Antibody Fv variants against the repressor YtrA

The target is the HTH-type transcriptional repressor YtrA: MIQIDPRSSTPIYEQIIQQMKELCLKGIMKPGDKLPSVRELATIIIANPNTVSKAYKELEREGIIETLRGRGTYISENAKTTLVEGKMTMIKEQLKQLIIDAHYAGVELEKLHEWIKEISADVKGGKKND

The starting Fv, numbered sequentially along each chain, is: VH: QVQLQESGPGLVKPSETLSLTCTVSGFSVSFNNWHWVRQAPGKGLEWLGVIQAGGSTNYNTPFTSRLTISVDTSKNQFSLKLSSVTAADTAVYYCARERRLGQLHWGQGTLVTVSS VL: EIVLTQSPDFQSVTPKEKVTITCRASQSVDNFLHWYQQKPDQSPKLLIKHASTLASGIPSRFSGSGSGTDFTLTINSLEAEDAATYYCQQVENGLITFGQGTKLEIK

Predicted complex (target, then binder):
């Protein structure tokens, strides 16, 4: 489920966060699913409990998981919606940076629209080949 | 999406050990709490115990001396062993996945008969 | 240990009638009570979670209410397919308890 690569340049706590979010987006982890405790997950993945605690605190801050006092930690009812909305915001911010870069390269807005149409067609045609 | 399937012998002799396995697909057995529940013919549901993520177990009081629940992560399975069985242990045995606040998602159940 | 007592144990009912089943806990379980339906030769199926929330795919004729110690499952217009045994369930400190069950039969 979660596999830590200690040789990665990505900090371990961030690897936990990214993989948990991916499991939610893929529908493998669903609202109401129970998560291991901090101590349990640290044992499972062989990691420092403080690192797992840091990851869980961030996931909870973002509304992906929730802790119910005395009952455990769970995938939030709104986790998938929150993750989809966050992804949409990220896409919009990436597009903004792309438009800025295009401006510096002398690429006109009409040309960007042409590229969007071309790239969109290529991606849809290529989905079946993936 | 998550599927639970009980397996094991349908017939067990008195005084022997009843042994069942639950095979989990679509989810890692390491990441949840897993329960055993049984139902004697014509009777109600009886909770036997749970194995938590990380390996800790809790057993219903009448079964603490006879019951062992364990996990095999390589096969994505968890198992029940009930020692020293009698005819009173004849039941349909269910494995179950714990959801939020102790909600259960149930397997199909398997009948185990204790008879000579 | 928490004991859950259901009432009635058995009820013979006519289709289209309203049916009420109660579950009383020996001490408060807040709203951490779930209801299951079990048809003959089938595993239990979740109907109501957290006392009052309808589980996915369950018809709206089912409803749940209550908190603390007194809980009610209601079937507003009984259908023939609702003939089953109904169980309440709670969890406290990792321990699960079921009510003794309520069997509904169709007249």
């Amino acid at each position: 489920m979660i596999q830590i690569d200690p040789r990665s340049s990505t900090p371990i706590y961030e690897q936990i966060i990214q993989q948990m979010k991916e499991l939610c987006l893929k529908g493998i982890m669903k609202p109401g699913d129970k998560l291991p405790s901090v101590r349990e997950l640290a044992t499972i993945i062989i990691a420092n409990p403080n690192t797992v605690s840091k990851a869980y605190k961030e996931l909870e801050r973002e509304g992906i998981i929730e802790t119910l006092r005395g009952r455990g930690t769970y995938i939030s009812e709104n986790a998938k919606t929150t993750l989809v909305e966050g992804k949409m915001t990220m896409i919009k911010e990436q597009l903004k940076q792309l438009i800025i870069d295009a401006h510096y390269a002398g690429v006109e807005l009409e040309k960007l629209h042409e590229w969007i149409k071309e790239i969109s067609a290529d991606v849809k045609g290529g989905k079946k080949n993936d | 999406q998550v599927q639970l399937q009980e397996s094991g012998p349908g017939l067990v002799k008195p005084s022997e050990t009843l042994s069942l396995t639950c095979t989990v697909s679509g989810f890692s057995v390491s990441f949840n709490n897993w329960h055993w529940v049984r139902q004697a013919p014509g009777k109600g549901l009886e909770w036997l115990g749970v194995i938590q993520a990380g390996g800790s177990t809790n057993y219903n009081t009448p079964f603490t001396s006879r019951l062992t629940i364990s996990v095999d992560t390589s096969k994505n399975q968890f198992s029940l062993k009930l020692s020293s069985v009698t005819a009173a242990d004849t039941a349909v045995y269910y494995c179950a996945r714990e959801r939020r606040l102790g909600q259960l998602h149930w397997g199909q159940g398997t009948l185990v008969t204790v008879s000579s | 240990e928490i004991v859950l007592t259901q009432s009635p144990d058995f009820q013979s009912v006519t289709p289209k009638e309203k049916v009420t089943i109660t579950c009383r806990a020996s001490q408060s379980v807040d709203n951490f009570l779930h209801w299951y339906q079990q048809k003959p030769d089938q595993s239990p199926k979740l109907l109501i979670k957290h006392a009052s929330t309808l589980a996915s795919g369950i018809p709206s004729r089912f409803s749940g209410s209550g908190s603390g110690t007194d809980f009610t499952l209601t079937i507003n217009s009984l259908e023939a397919e609702d003939a089953a045994t109904y169980y309440c369930q709670q969890v406290e400190n990792g321990l699960i308890t079921f009510g003794q069950g309520t069997k509904l039969e169709i007249k």

None of these binders has been made or tested, so every structure and outcome is computed rather than measured.

The first variant is VH R100→Q. The arginine forms a salt bridge with target E66, rests against target G32 and Y74, and shares a backbone hydrogen bond with that glycine. Grafting the edit onto the starting Fv is predicted to loosen its grip, so the start remains the working design. The variant has no reliable modelled pose, but glutamine may simply be too small to span this patch.

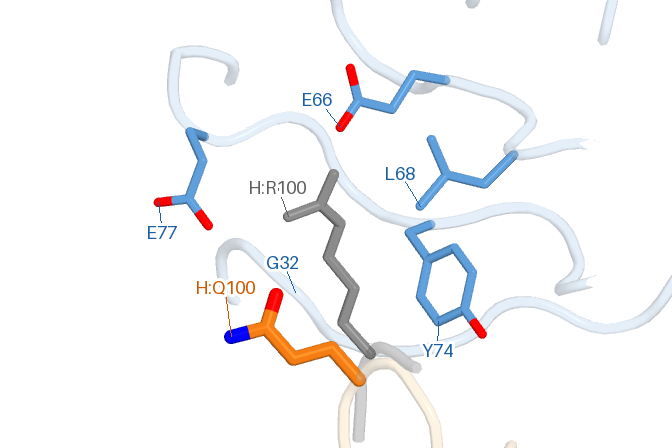
VH R100→Q near target G32, E66, L68 and Y74, with the old side chain gray, the new one orange and target residues blue. Here and below, any dashes link polar atoms that lie close in one sampled model; only those that persist from model to model count as bonds in the text.

Next, VH R97→Y is paired with VL F32→V. The arginine makes a salt bridge to target D33, and the phenylalanine lies against target R71. The predicted hold is neither tighter nor looser, and neither edit is kept. The tyrosine only grazes target D33, while the valine still meets target R71, which gains a salt bridge from VL D30. One ion pair may be making up for the other.

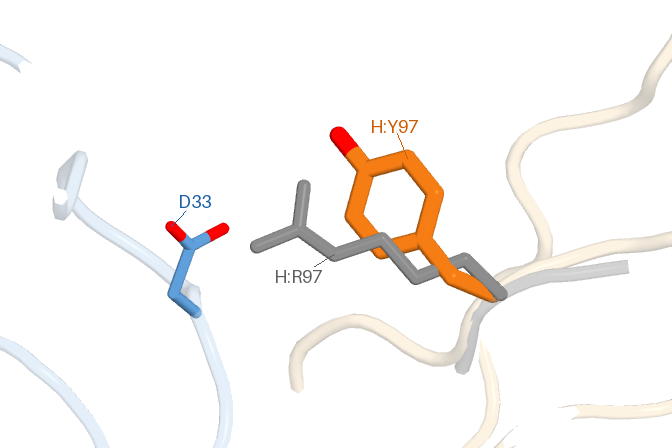
VH R97→Y beside target D33.

Another pairing is VH E98→R with VL F32→Q, replacing the salt-bridge partner of target K34 and the ring against target R71. Judged against the working design, it confers greatly diminished predicted binding and is dropped. No dependable pose emerges. An arginine facing a lysine would plausibly be repelled, but the two edits cannot be weighed separately.

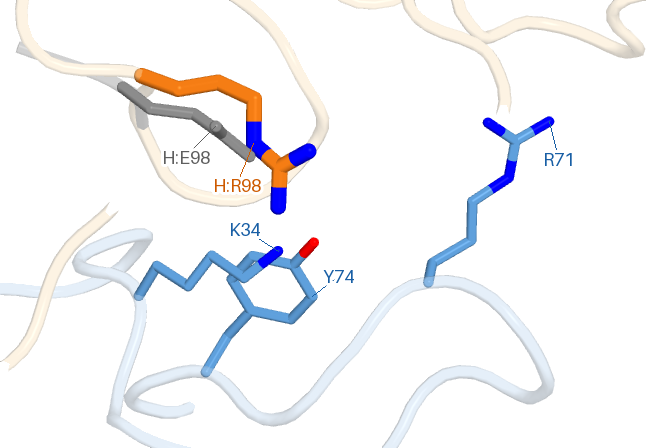
VH E98→R laid onto the working design's pose, with target K34, R71 and Y74.

VL E92→Y changes a glutamate that only brushes target R71. It would seem to leave predicted affinity where it was, and the working design stays as it is. The tyrosine also makes little contact with that arginine, which probably explains the indifference.

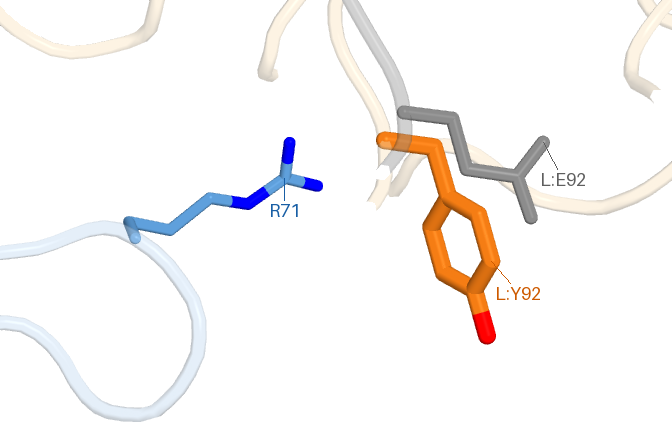
VL E92→Y beside target R71.

VH A53→R comes together with VL F32→Q. The alanine sits against target P36 and E40, and the phenylalanine against target R71. If both edits are introduced, binding is expected to weaken sharply, so neither is carried forward. The pose is too uncertain to read. Arginine may be too bulky for the alanine's place, but both variants containing VL F32→Q fare badly, so that edit could also be responsible.

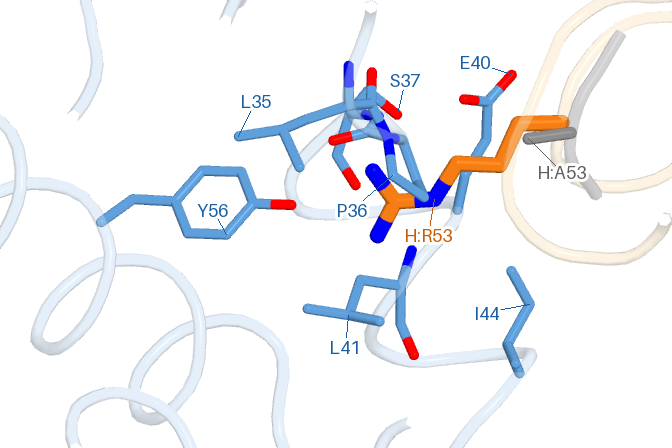
VH A53→R laid onto the working design's pose, near target P36, E40, L41 and I44.

VH N33→S shortens a CDR-H1 side chain that scarcely touches target K34. Grafting it onto the working design improves the predicted grip, and the edit is kept. The serine forms a hydrogen bond to target K34, presumably because its small hydroxyl is better placed to meet the lysine than the larger amide.

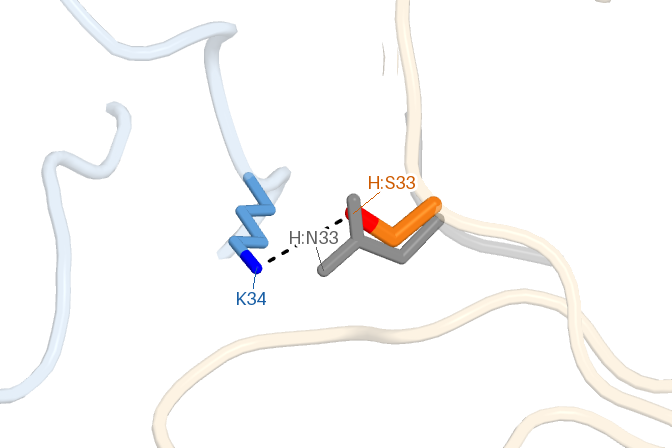
VH N33→S beside target K34.

VH R100→Y puts an aromatic ring in place of the arginine that contacts target G32, E66 and Y74. The modelled hold is tighter, and the edit joins the working design. Tyrosine keeps the backbone bond to target G32 and the packing against target G32 and Y74, adds contact with target L68, and hydrogen-bonds to target E66. Taken with the glutamine result, this suggests that reach and packing surface matter more here than positive charge.

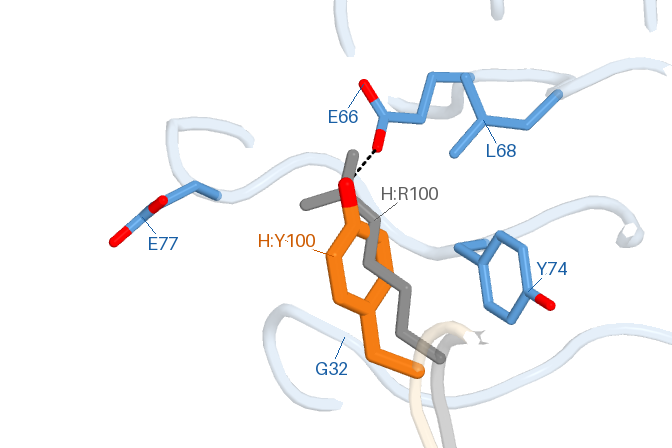
VH R100→Y among target G32, E66, L68 and Y74.

The next variant combines VH F31→E with VH S33→N. The phenylalanine nestles among target M1, I2, P36 and L41, and the serine bonds to target K34. Judged against the working design, the pair confers much poorer computed binding and is set aside. There is no trustworthy pose to inspect. Putting a carboxylate in a hydrophobic patch is probably costly, although the variant also undoes the favorable serine edit, so the blame cannot be apportioned.

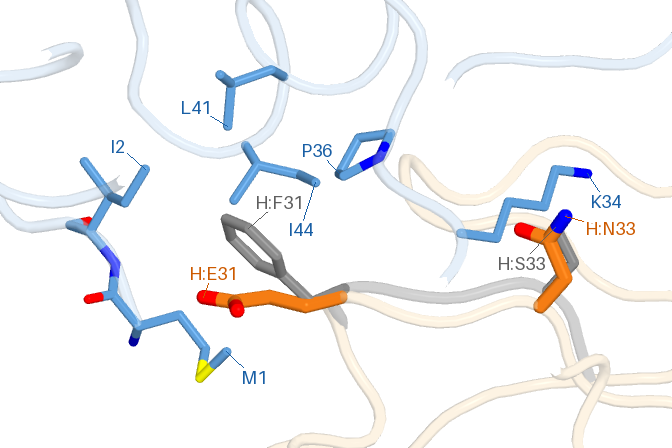
VH F31→E and VH S33→N laid onto the working design's pose, with target M1, I2, K34, P36 and L41.

VH S30→N alters a residue in marginal contact with target I44. Predicted affinity appears to stay where it was, so the serine remains. The asparagine is just as peripheral, and although VH F31 picks up contact with target L35, that is apparently too little to matter.

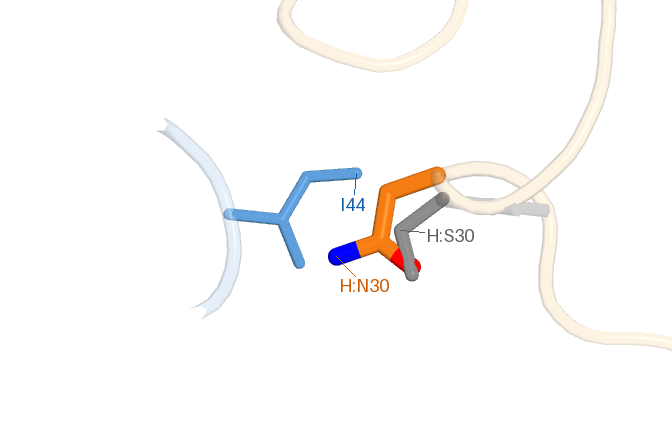
VH S30→N beside target I44.

VH L101→G is tried with VL E92→Y. In the working design, the leucine leans on target L68 and R71 and makes a backbone hydrogen bond to target Y74, while the glutamate hardly reaches target R71. If the two are introduced, binding is predicted to improve, and both are carried forward.

The glycine makes almost no contact, but VL Y92 now lies against target G70 and R71. VL F32 also gains contact with target L68, and VH Y100 packs against target E66. Removing the leucine may let the surrounding rings settle closer. VL E92→Y alone is neutral in the earlier background, which fits that idea, but no variant isolates the glycine edit.

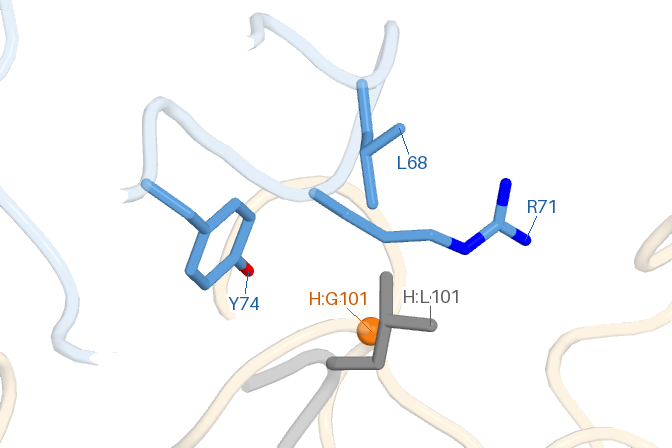
VH L101→G with target L68, R71 and Y74.

VH R99→H replaces an arginine that hydrogen-bonds to the backbone of target P31 and both touches and forms a salt bridge with target D33. Grafting it in leaves the predicted grip essentially unchanged, and the arginine stays. Histidine instead rests on target G32 and bonds to its backbone, which may compensate for the lost contacts.

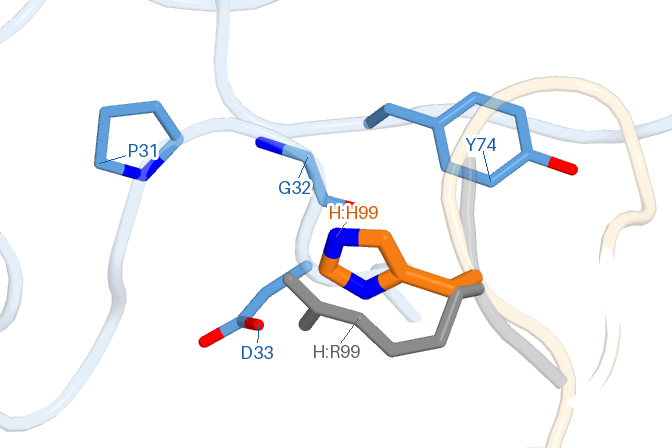
VH R99→H with target P31, G32, D33 and Y74.

VH G101→Q adds a side chain where the glycine only skims target L68, R71 and Y74. The computed hold is far looser, so the working design keeps glycine. Glutamine contacts target L68 and makes a backbone hydrogen bond to target Y74, much as leucine does, so the contacts alone do not explain the loss. A side chain here may crowd its neighbors, or the loop may prefer a backbone shape that comes easily to glycine.

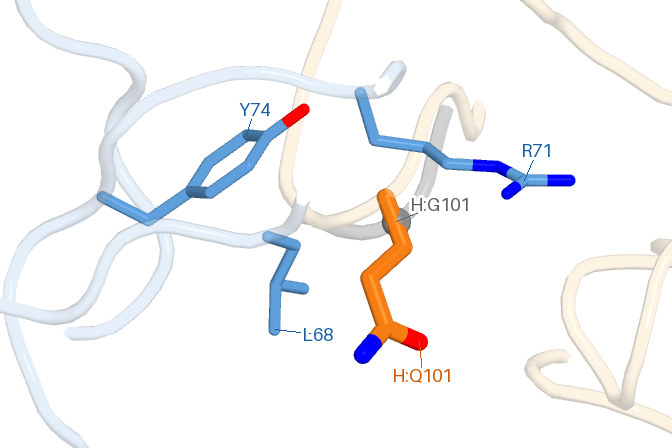
VH G101→Q with target L68, R71 and Y74.

VH A53→Y enlarges the residue sitting against target P36 and E40. Judged against the working design, it confers diminished predicted binding and is not kept. The tyrosine touches target P36 and I44, and VH N32 gains hydrogen bonds to target D33 and the backbone of target K34. However, VH F27 loses target M29, and VH F31 loses target I2 and P36. The extra bulk seems to shift CDR-H1 off its hydrophobic contacts, at a cost the new bonds do not repay.

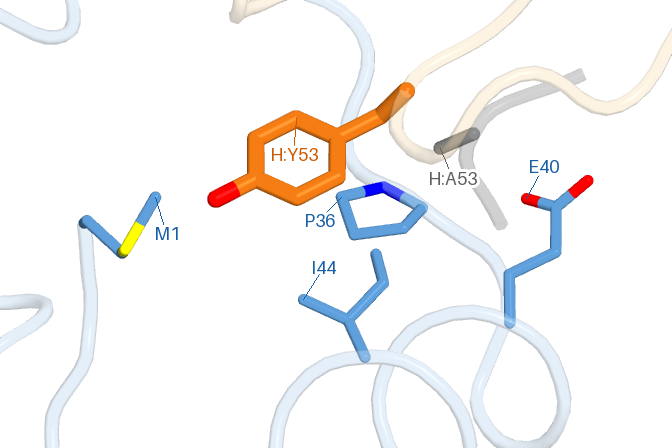
VH A53→Y with target M1, P36, E40 and I44.

VL V91→L lengthens a residue whose backbone hydrogen-bonds to target R71. It would seem to leave predicted affinity higher, and the edit is kept. Leucine preserves the bond and also packs against that arginine, probably because the extra carbon gives it the necessary reach.

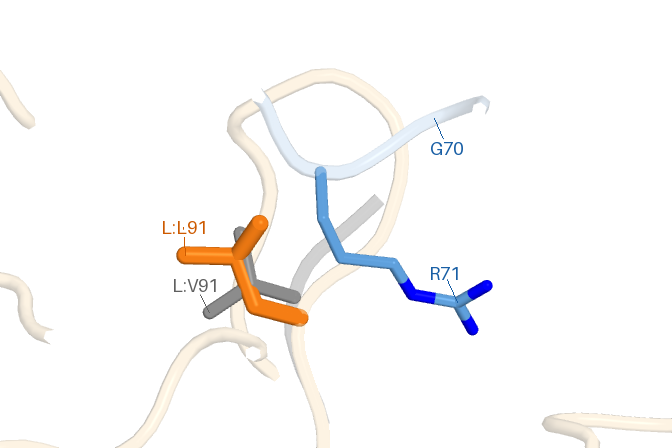
VL V91→L with target G70 and R71.

The best design overall carries VH N33→S, R100→Y and L101→G, plus VL V91→L and E92→Y. It has a confidently modelled interface and is predicted to bind far better than the start.

Its sequence is: VH: QVQLQESGPGLVKPSETLSLTCTVSGFSVSFNSWHWVRQAPGKGLEWLGVIQAGGSTNYNTPFTSRLTISVDTSKNQFSLKLSSVTAADTAVYYCARERYGGQLHWGQGTLVTVSS VL: EIVLTQSPDFQSVTPKEKVTITCRASQSVDNFLHWYQQKPDQSPKLLIKHASTLASGIPSRFSGSGSGTDFTLTINSLEAEDAATYYCQQLYNGLITFGQGTKLEIK

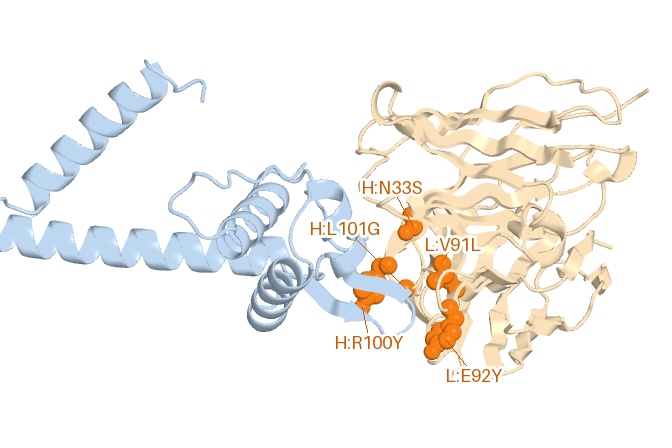
The whole final complex, with the target pale blue, the binder pale orange and the side chains that differ from the start as orange spheres.

For a binder to this face of YtrA, the predictions favor hydrophobic rings at VH 27 and 31, covering target M1, I2, M29, P36 and L41, with a small residue at VH 53. They favor meeting target K34 with a short hydroxyl at VH 33 and an acid at VH 98, though the acid and VH F31 are only varied alongside other edits, and VH F27 not at all. Arginines at VH 97 and 99 pair with target D33, but either seems replaceable when other contacts form.

Around target E66, L68, R71 and Y74, the predictions favor close packing: tyrosine at VH 100, glycine next to it at VH 101, and VL F32, L91 and Y92 gathered on target R71, with VL D30 supplying the opposite charge. They disfavor bulk at VH 53 or 101 and a shorter polar residue at VH 100. Less certainly, they also argue against an acid in the hydrophobic patch, a positive charge facing target K34 and glutamine at VL 32.